Engineer: Which surface does this nanobody cover? Its target is a Trm112 family protein from environmental samples.

Target: MNRKMLEILACPIDKFHPLELFANKSDDEKVAEGTLYCQECSRFFPIIDEIPIMLPDELRDKKQDIEFLKRNIKELPEKIVKQASPWHL

Starting binder: QVQLVESGGGLVQAGGSLRLSCAASGFTGSIYAAAWYRQAPGKEREWVAAIIVIRGSTRYADSVKGRFTISRDNAKNTVYLQMNSLKPEDTAVYYCNVYILDSYGRFGSYWGQGTQVTVSA

Co-folded model of the target and the binder:
């Protein structure tokens, strides 16, 4: 994901902007792996291979999302890891 | 302007098969996810199947697992729903939902107008 996209990205559920970014693998221009967070609905959205997974809950895969949270746990606050929607650790 | 054209619906007897198509055009960039939804008369729209391209995964509602298969053709920007062993309960309007990342890095969600599937006993 290009970091400049944060200027235009909104939550796909409630259209809230801006989204909060927690980068795990990144440089100054791009985020290869990380998490977008909507403070309005408390949803997280994975960034995988530079692509943010901006999908509604029914299109999300719980098993893959849980594994993603475990892989990124060092870079994420408790509000995401323990409390986020659609699921958490 | 993104356009979605759904096709492949119709009348079929129980136990039969149909293949729905959803052809996407009018955009630059790529489809990163797609889904099929359906709505029967007097009921809420329900999710049926999804394909998440970046994760290489497919998901299905419990009511269609083992009978329906979602797929896509990258070259044609087309998403498919193969429906086998159809039941009268599968009668609905089927809607294609496509998630596109454009060449400017913007995300969009787009819906087709629906195609009728009717399964007779």

Analyst: It covers a largely hydrophobic target loop, Ile48 to Pro56, the more polar stretch from Glu58 to Asp65, and an N-terminal patch around Met5 and Leu9. Numbering is sequential along each chain, with no antibody scheme. Every structure and binding effect we discuss is computed, not measured.

Engineer: What happens if binder Tyr32 goes to His and Ser57 to Gly?

Analyst: Predicted affinity decreases. Tyr32 hydrogen-bonds to the backbone of target Met54 and rests against Leu55, while binder Ser57 only grazes target Gln64. The shorter histidine may miss that backbone, but the variant has no reliable pose to inspect.

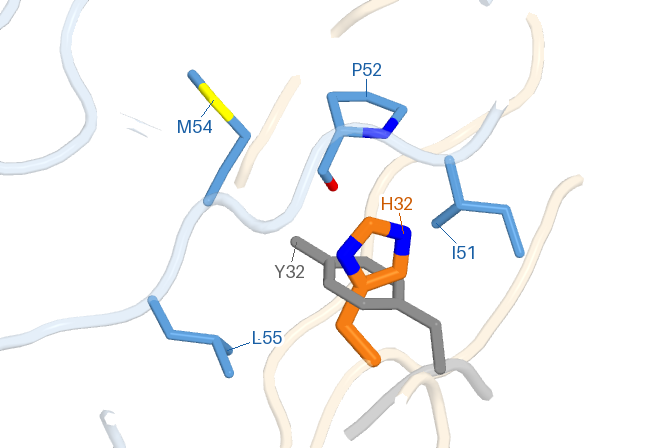
Tyr32 to His near target Met54 and Leu55, with the old side chain gray, the new one orange and target residues blue. Each close-up shows one of several predicted models, with close polar atoms joined by dashes; the text counts only contacts that most of the models share.

Engineer: And Tyr32 to Lys with Arg55 to Thr?

Analyst: There is a large decrease in predicted affinity. Binder Arg55 lies against target Ile48, hydrogen-bonds to Gln64 and forms a salt bridge with Asp65. Threonine gives up that charge, and lysine the aromatic ring at 32. Their new contacts are uncertain, so either could be responsible.

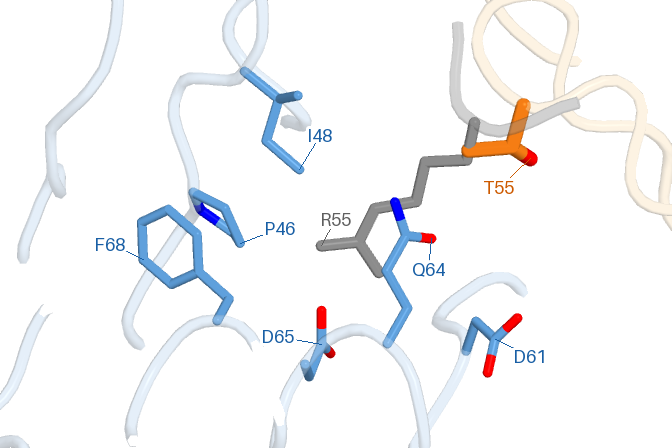
Arg55 to Thr, with target Ile48, Gln64 and Asp65.

Engineer: What about Ala33 to Ile and Tyr99 to Arg?

Analyst: That pair decreases predicted affinity. Both original residues touch target Leu55, and Tyr99 also covers target Pro56 and Leu59. Extra bulk or a charge could disturb this nonpolar patch, though the variant cannot be placed with confidence.

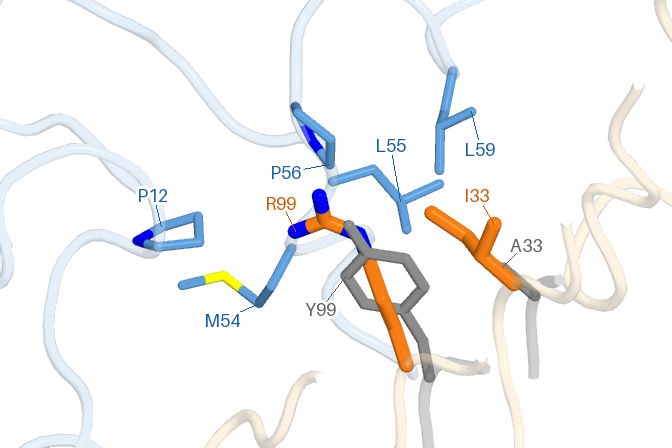
Tyr99 to Arg and Ala33 to Ile, overlaid on the earlier pose beside target Leu55, Pro56 and Leu59.

Engineer: How do Arg59 to His and Arg106 to Leu fare?

Analyst: Predicted affinity falls. Binder Arg59 hydrogen-bonds to the target backbone at Glu58 and Arg60, and binder Arg106 touches target Ile8. No dependable pose emerges, but histidine plausibly lacks the reach for those bonds.

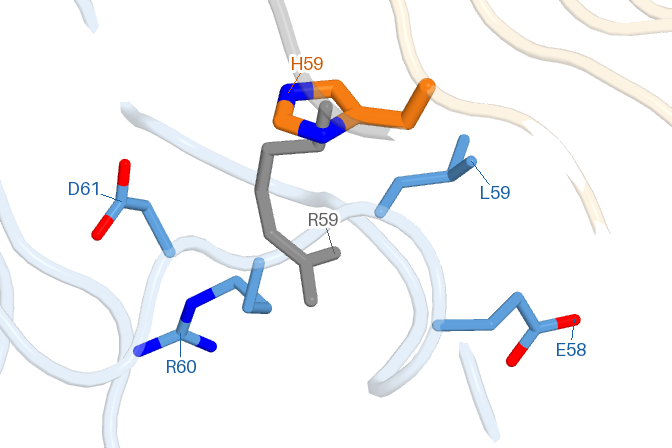
Arg59 to His, with target Glu58, Arg60 and Asp61.

Engineer: Suppose Ala35 goes to Ser and Ile54 to Val.

Analyst: The result is lower predicted affinity. Ala35 meets target Leu59, and Ile54 meets target Ile51 and Ile53. Adding a hydroxyl to one and shortening the other may weaken hydrophobic packing; the new arrangement is unresolved.

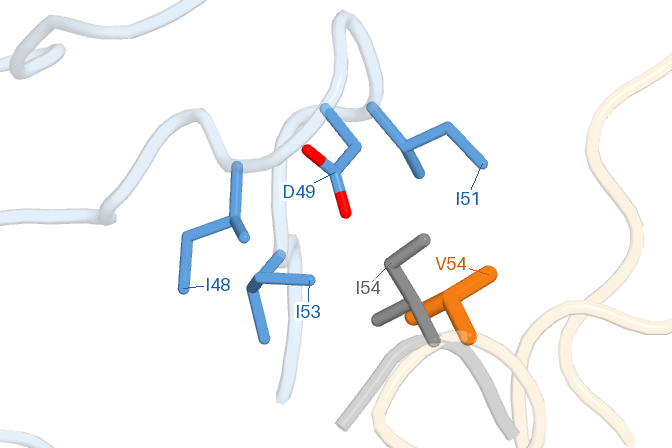
Ile54 to Val, overlaid on the earlier pose near target Ile51 and Ile53.

Engineer: What comes of Ile52 to Thr with Asn97 to Asp?

Analyst: Predicted affinity decreases sharply. Ile52 sits against target Leu55, and Asn97 just brushes target Leu59. Polar or charged groups are costly to bury beside leucines, a possible cause, although there is no trustworthy pose to support it.

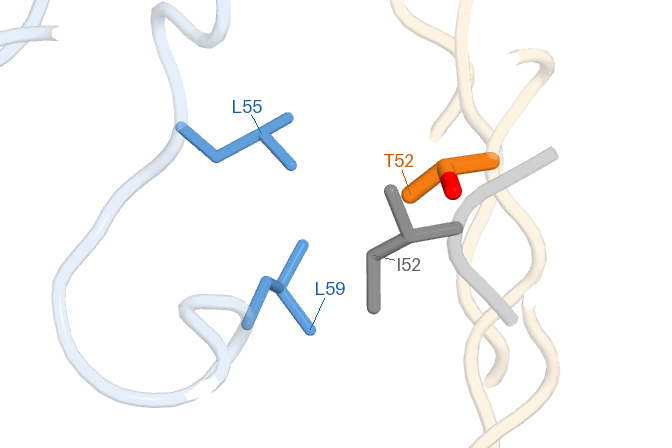
Ile52 to Thr, with target Leu55 and Leu59.

Engineer: And Tyr99 to Leu plus Phe107 to Leu?

Analyst: They greatly decrease predicted affinity, so the starting design remains the baseline. Phe107 contacts target Met5, Leu9, Pro52 and Met54, while Tyr99 covers the patch around target Pro56. The leucines' contacts are unknown, but hydrophobicity alone seems insufficient at one or both sites.

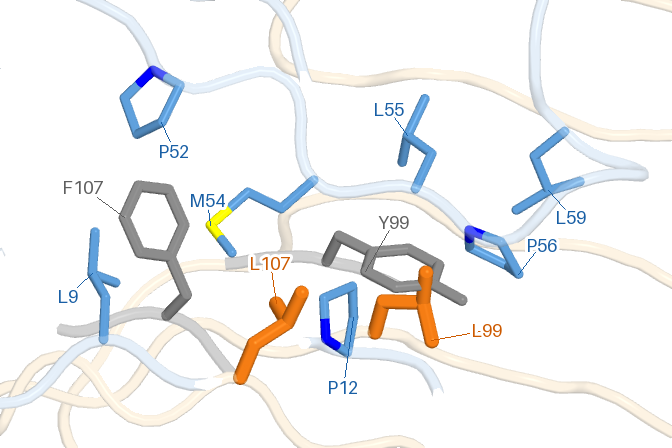
Phe107 to Leu and Tyr99 to Leu, with target Leu9, Met54, Pro56 and Leu59.

Engineer: What do Ala50 to Thr and Phe107 to Tyr do?

Analyst: Predicted affinity increases greatly, and this becomes the baseline. Thr50 packs against target Leu59, which alanine scarcely reaches. Tyr107 keeps target Met54 but trades the other partners of phenylalanine for Pro12. Binder Tyr32 also gains packing with target Ile51, Ile53 and Met54. A closer fit along the loop may explain the gain, but neither mutation is isolated.

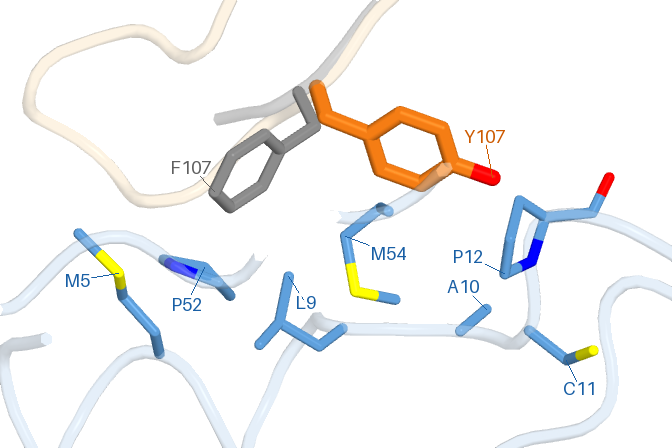
Phe107 to Tyr, with target Leu9, Pro12 and Met54.

Engineer: From there, what about Ile52 to Gln and Ser57 to Tyr?

Analyst: Predicted affinity drops steeply. Gln52 keeps target Leu55 and bonds to the Leu59 backbone, but loses isoleucine's contacts with target Ile53 and Arg60. Tyr57, like serine, hydrogen-bonds to target Asp61. Binder Tyr32 also loses target Ile53, and binder Arg55 some bonding to target Gln64, so the new bond apparently fails to repay the losses.

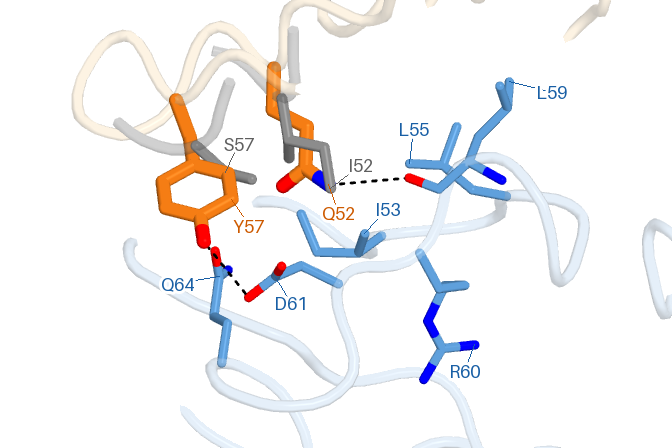
Ile52 to Gln and Ser57 to Tyr, with target Ile53, Leu55, Leu59 and Asp61.

Engineer: How about Thr50 to Ala with Tyr99 to Phe?

Analyst: A large decrease in predicted affinity follows. Ala50 nearly loses target Leu59, while Phe99 keeps tyrosine's partners. Binder Tyr32 and Ile52 both lose target Ile53. This suggests threonine helps seat the binder, though the missing hydroxyl at 99 could matter too.

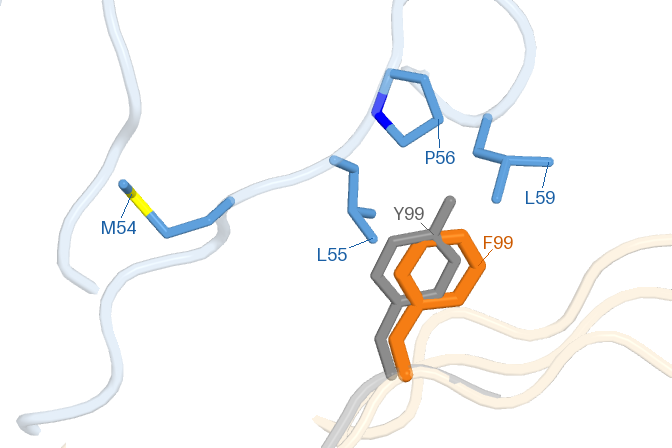
Tyr99 to Phe, with target Leu55, Pro56 and Leu59.

Engineer: And Tyr32 to Lys together with Ile54 to Val?

Analyst: Predicted affinity is much lower. In the baseline, Tyr32 lies against target Ile51, Ile53, Met54 and Leu55, and Ile54 against target Ile48 and Ile53. The variant's placement is uncertain, but a flexible charged chain and a smaller branch probably cover this surface poorly.

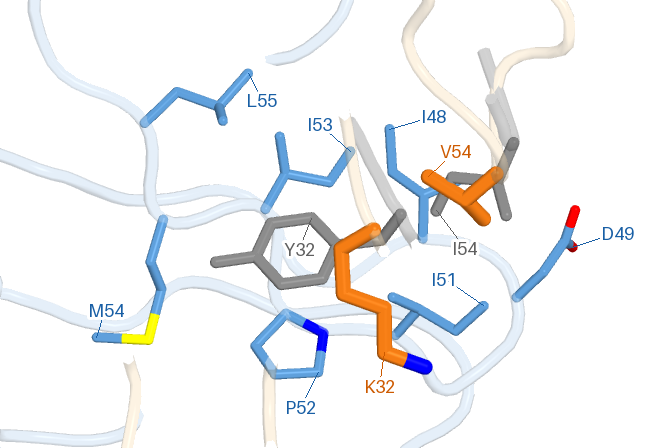
Ile54 to Val and Tyr32 to Lys, with target Ile48, Ile51, Ile53 and Met54.

Engineer: What of Tyr32 to Arg and Ser57 to Gly?

Analyst: This round decreases predicted affinity sharply. It removes both the tyrosine that bonds to target Met54 and the serine hydroxyl that bonds to target Asp61. Either loss could matter, and no reliable pose distinguishes them.

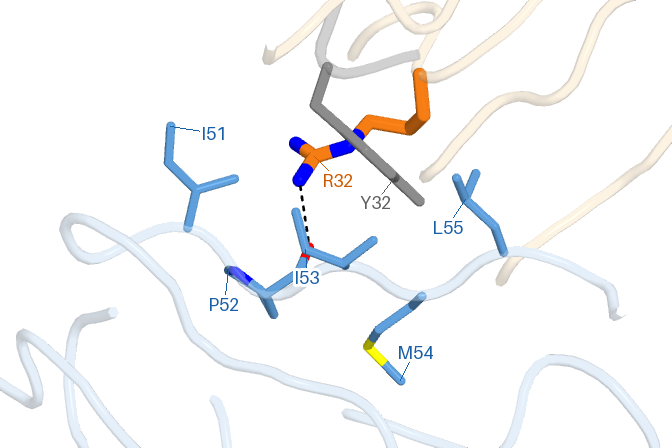
Tyr32 to Arg, with target Ile51 through Leu55.

Engineer: Suppose Arg55 goes to Thr and Gly105 to Met.

Analyst: Predicted affinity increases, and both mutations carry forward. Thr55 still hydrogen-bonds to target Gln64 but gives up Ile48, Ile53 and the Asp65 salt bridge. Met105 lies against target Asn2, Lys4 and Met5, where glycine offers almost nothing. That added coverage may outweigh the losses, which include binder Tyr32's contacts with target Met54 and Leu55.

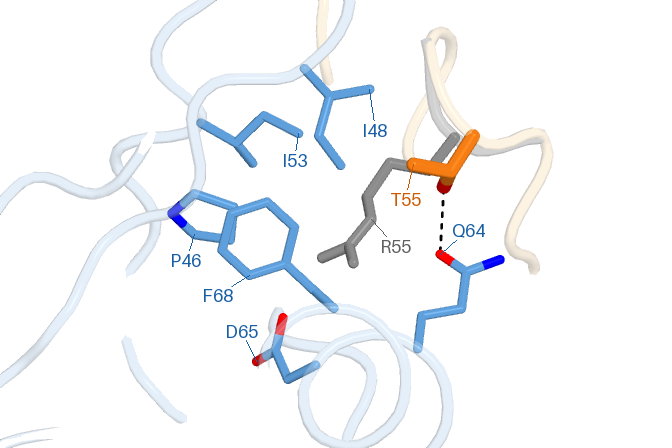
Arg55 to Thr, with target Ile48, Ile53, Gln64 and Asp65.

Engineer: What follows from Val53 to Pro and Leu101 to Trp?

Analyst: An increase in predicted affinity makes this the baseline. Leu101 touches only target Met5, whereas Trp101 spans Met1, Met5, Leu9, Ile51 and Pro52. Binder Tyr32 regains its bond to target Met54, while binder Met105 loses target Asn2. The broad ring plausibly helps by bridging two hydrophobic patches. Binder position 53 makes no stable contact either way, but proline could contribute through loop shape.

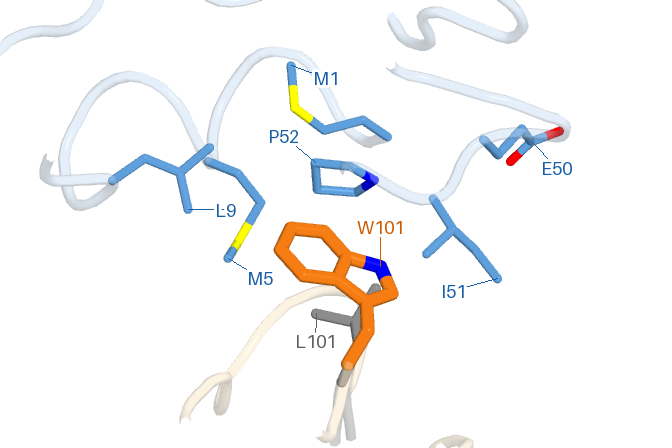
Leu101 to Trp, with target Met1, Met5, Leu9, Ile51 and Pro52.

Engineer: And Tyr32 to Ser with Tyr107 to Phe?

Analyst: Predicted affinity decreases greatly. Ser32 merely grazes target Pro52, losing tyrosine's packing and backbone bond. Tyr107 in this baseline touches target Leu9 and bonds to the Ala10 backbone; phenylalanine does neither. Contacts with target Glu58, Leu59 and Gln64 also thin out, suggesting a wider loosening.

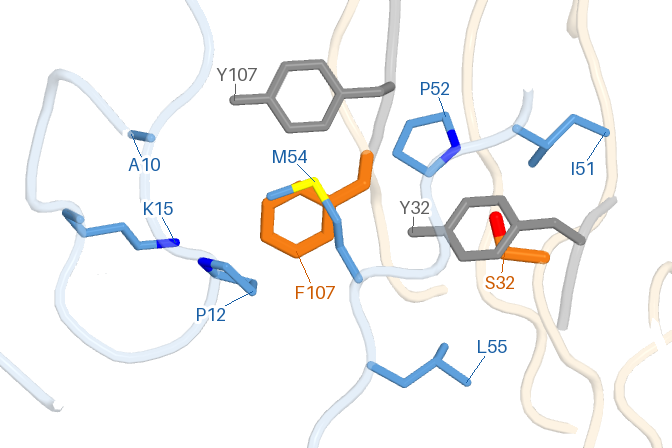
Tyr107 to Phe and Tyr32 to Ser, with target Ala10, Pro12, Pro52 and Met54.

Engineer: How do Ile52 to Val and Arg59 to His compare?

Analyst: They lower predicted affinity. Valine hardly reaches target Ile53 and Leu55, which isoleucine packs against. His59 bonds to target Asp61 but loses arginine's backbone bonds to Glu58 and Arg60. Both replacements may simply be too short.

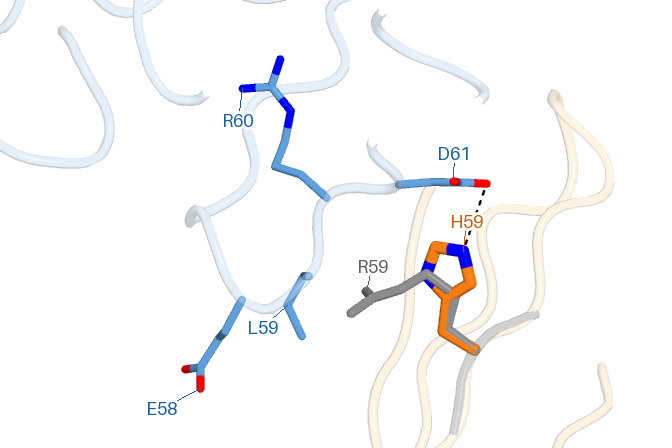
Arg59 to His, with target Glu58 through Asp61.

Engineer: What about Ser30 to Val and Tyr107 to Arg?

Analyst: Predicted affinity rises, and the pair joins the baseline. Val30 settles against target Ile51, which serine only brushes. Arg107 loses target Leu9 and Ala10 and finds no steady partner. Valine's nonpolar contact is a plausible cause; the contacts reveal no benefit from arginine.

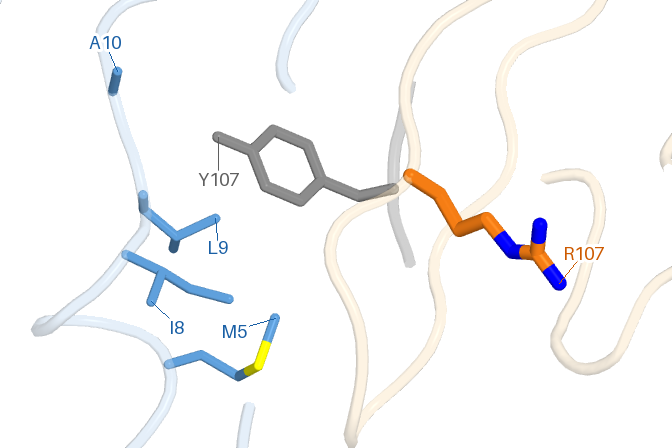
Tyr107 to Arg, with target Ile8, Leu9 and Ala10.

Engineer: And Thr50 to Asp with Ser103 to Tyr?

Analyst: Predicted affinity falls a long way. Thr50 rests on target Leu59, and Ser103 skims target Asn2 and Met5. A carboxylate beside leucine may be costly, or tyrosine may crowd the N-terminal patch, but the variant's pose is too uncertain to tell.

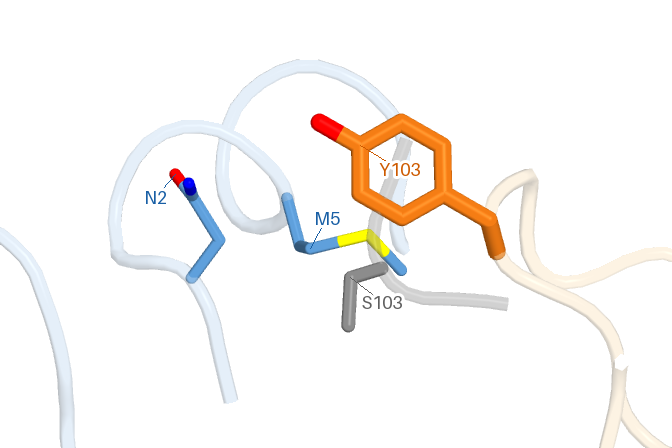
Ser103 to Tyr, with target Asn2 and Met5.

Engineer: What happens with Tyr99 to Phe and Trp101 to Arg?

Analyst: Predicted affinity decreases. Phe99 retains target Leu55, Pro56 and Leu59. Arg101 keeps target Ile51 and Pro52 but loses Met1, Met5 and Leu9. The lost bridge is a likely reason, although the hydroxyl at 99 disappears as well.

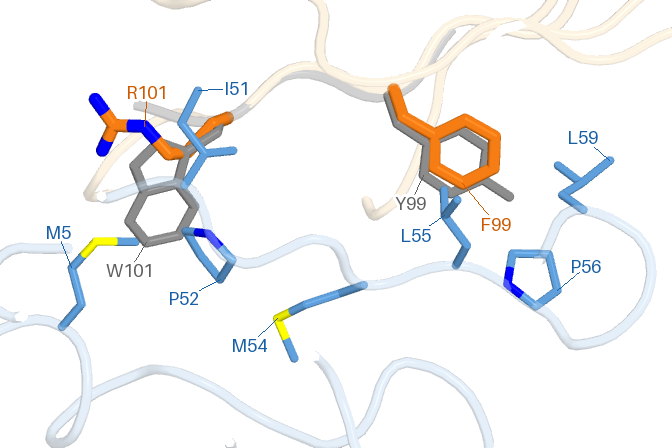
Trp101 to Arg and Tyr99 to Phe, with target Met5, Ile51, Pro52 and Leu55.

Engineer: Which design comes out best overall?

Analyst: The baseline carrying Ser30 to Val, Ala50 to Thr, Val53 to Pro, Arg55 to Thr, Leu101 to Trp, Gly105 to Met and Phe107 to Arg, by way of Tyr. Its predicted affinity is far above the starting design's, and its interface is modelled with confidence.

Its sequence: QVQLVESGGGLVQAGGSLRLSCAASGFTGVIYAAAWYRQAPGKEREWVATIIPITGSTRYADSVKGRFTISRDNAKNTVYLQMNSLKPEDTAVYYCNVYIWDSYMRRGSYWGQGTQVTVSA

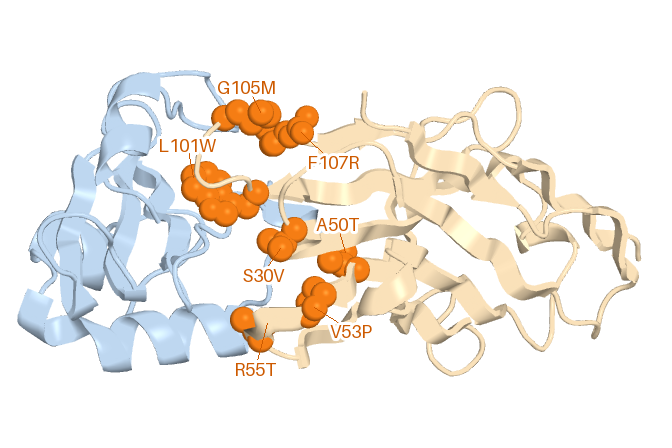
The final complex, with the target pale blue, the binder pale orange and side chains that differ from the start as orange spheres.

Engineer: So what does this target want from a binder?

Analyst: The predictions favor broad hydrophobic coverage with hydrogen bonds around it, though paired mutations make each position's role an inference. Aromatic binder residues carry the center: Tyr32 along the target loop, Tyr99 over target Leu55, Pro56 and Leu59, and Trp101 linking that loop to the N-terminal patch. Around them, the favored fit puts small, uncharged Ala35 and Thr50 against target Leu59, and branched, nonpolar Val30, Ile52 and Ile54 against the loop.

At the polar edge, the predictions favor a long donor, binder Arg59, reaching the target backbone, with binder Tyr37, Ser57 and Thr55 bonding to target Glu58, Asp61 and Gln64 respectively. Neither a salt bridge from binder position 55 nor a ring at 107 appears essential. They disfavor pairs that replace Tyr32 or Tyr99, shorten Ile52, Ile54 or Arg59, or put charge against the central hydrophobic surface.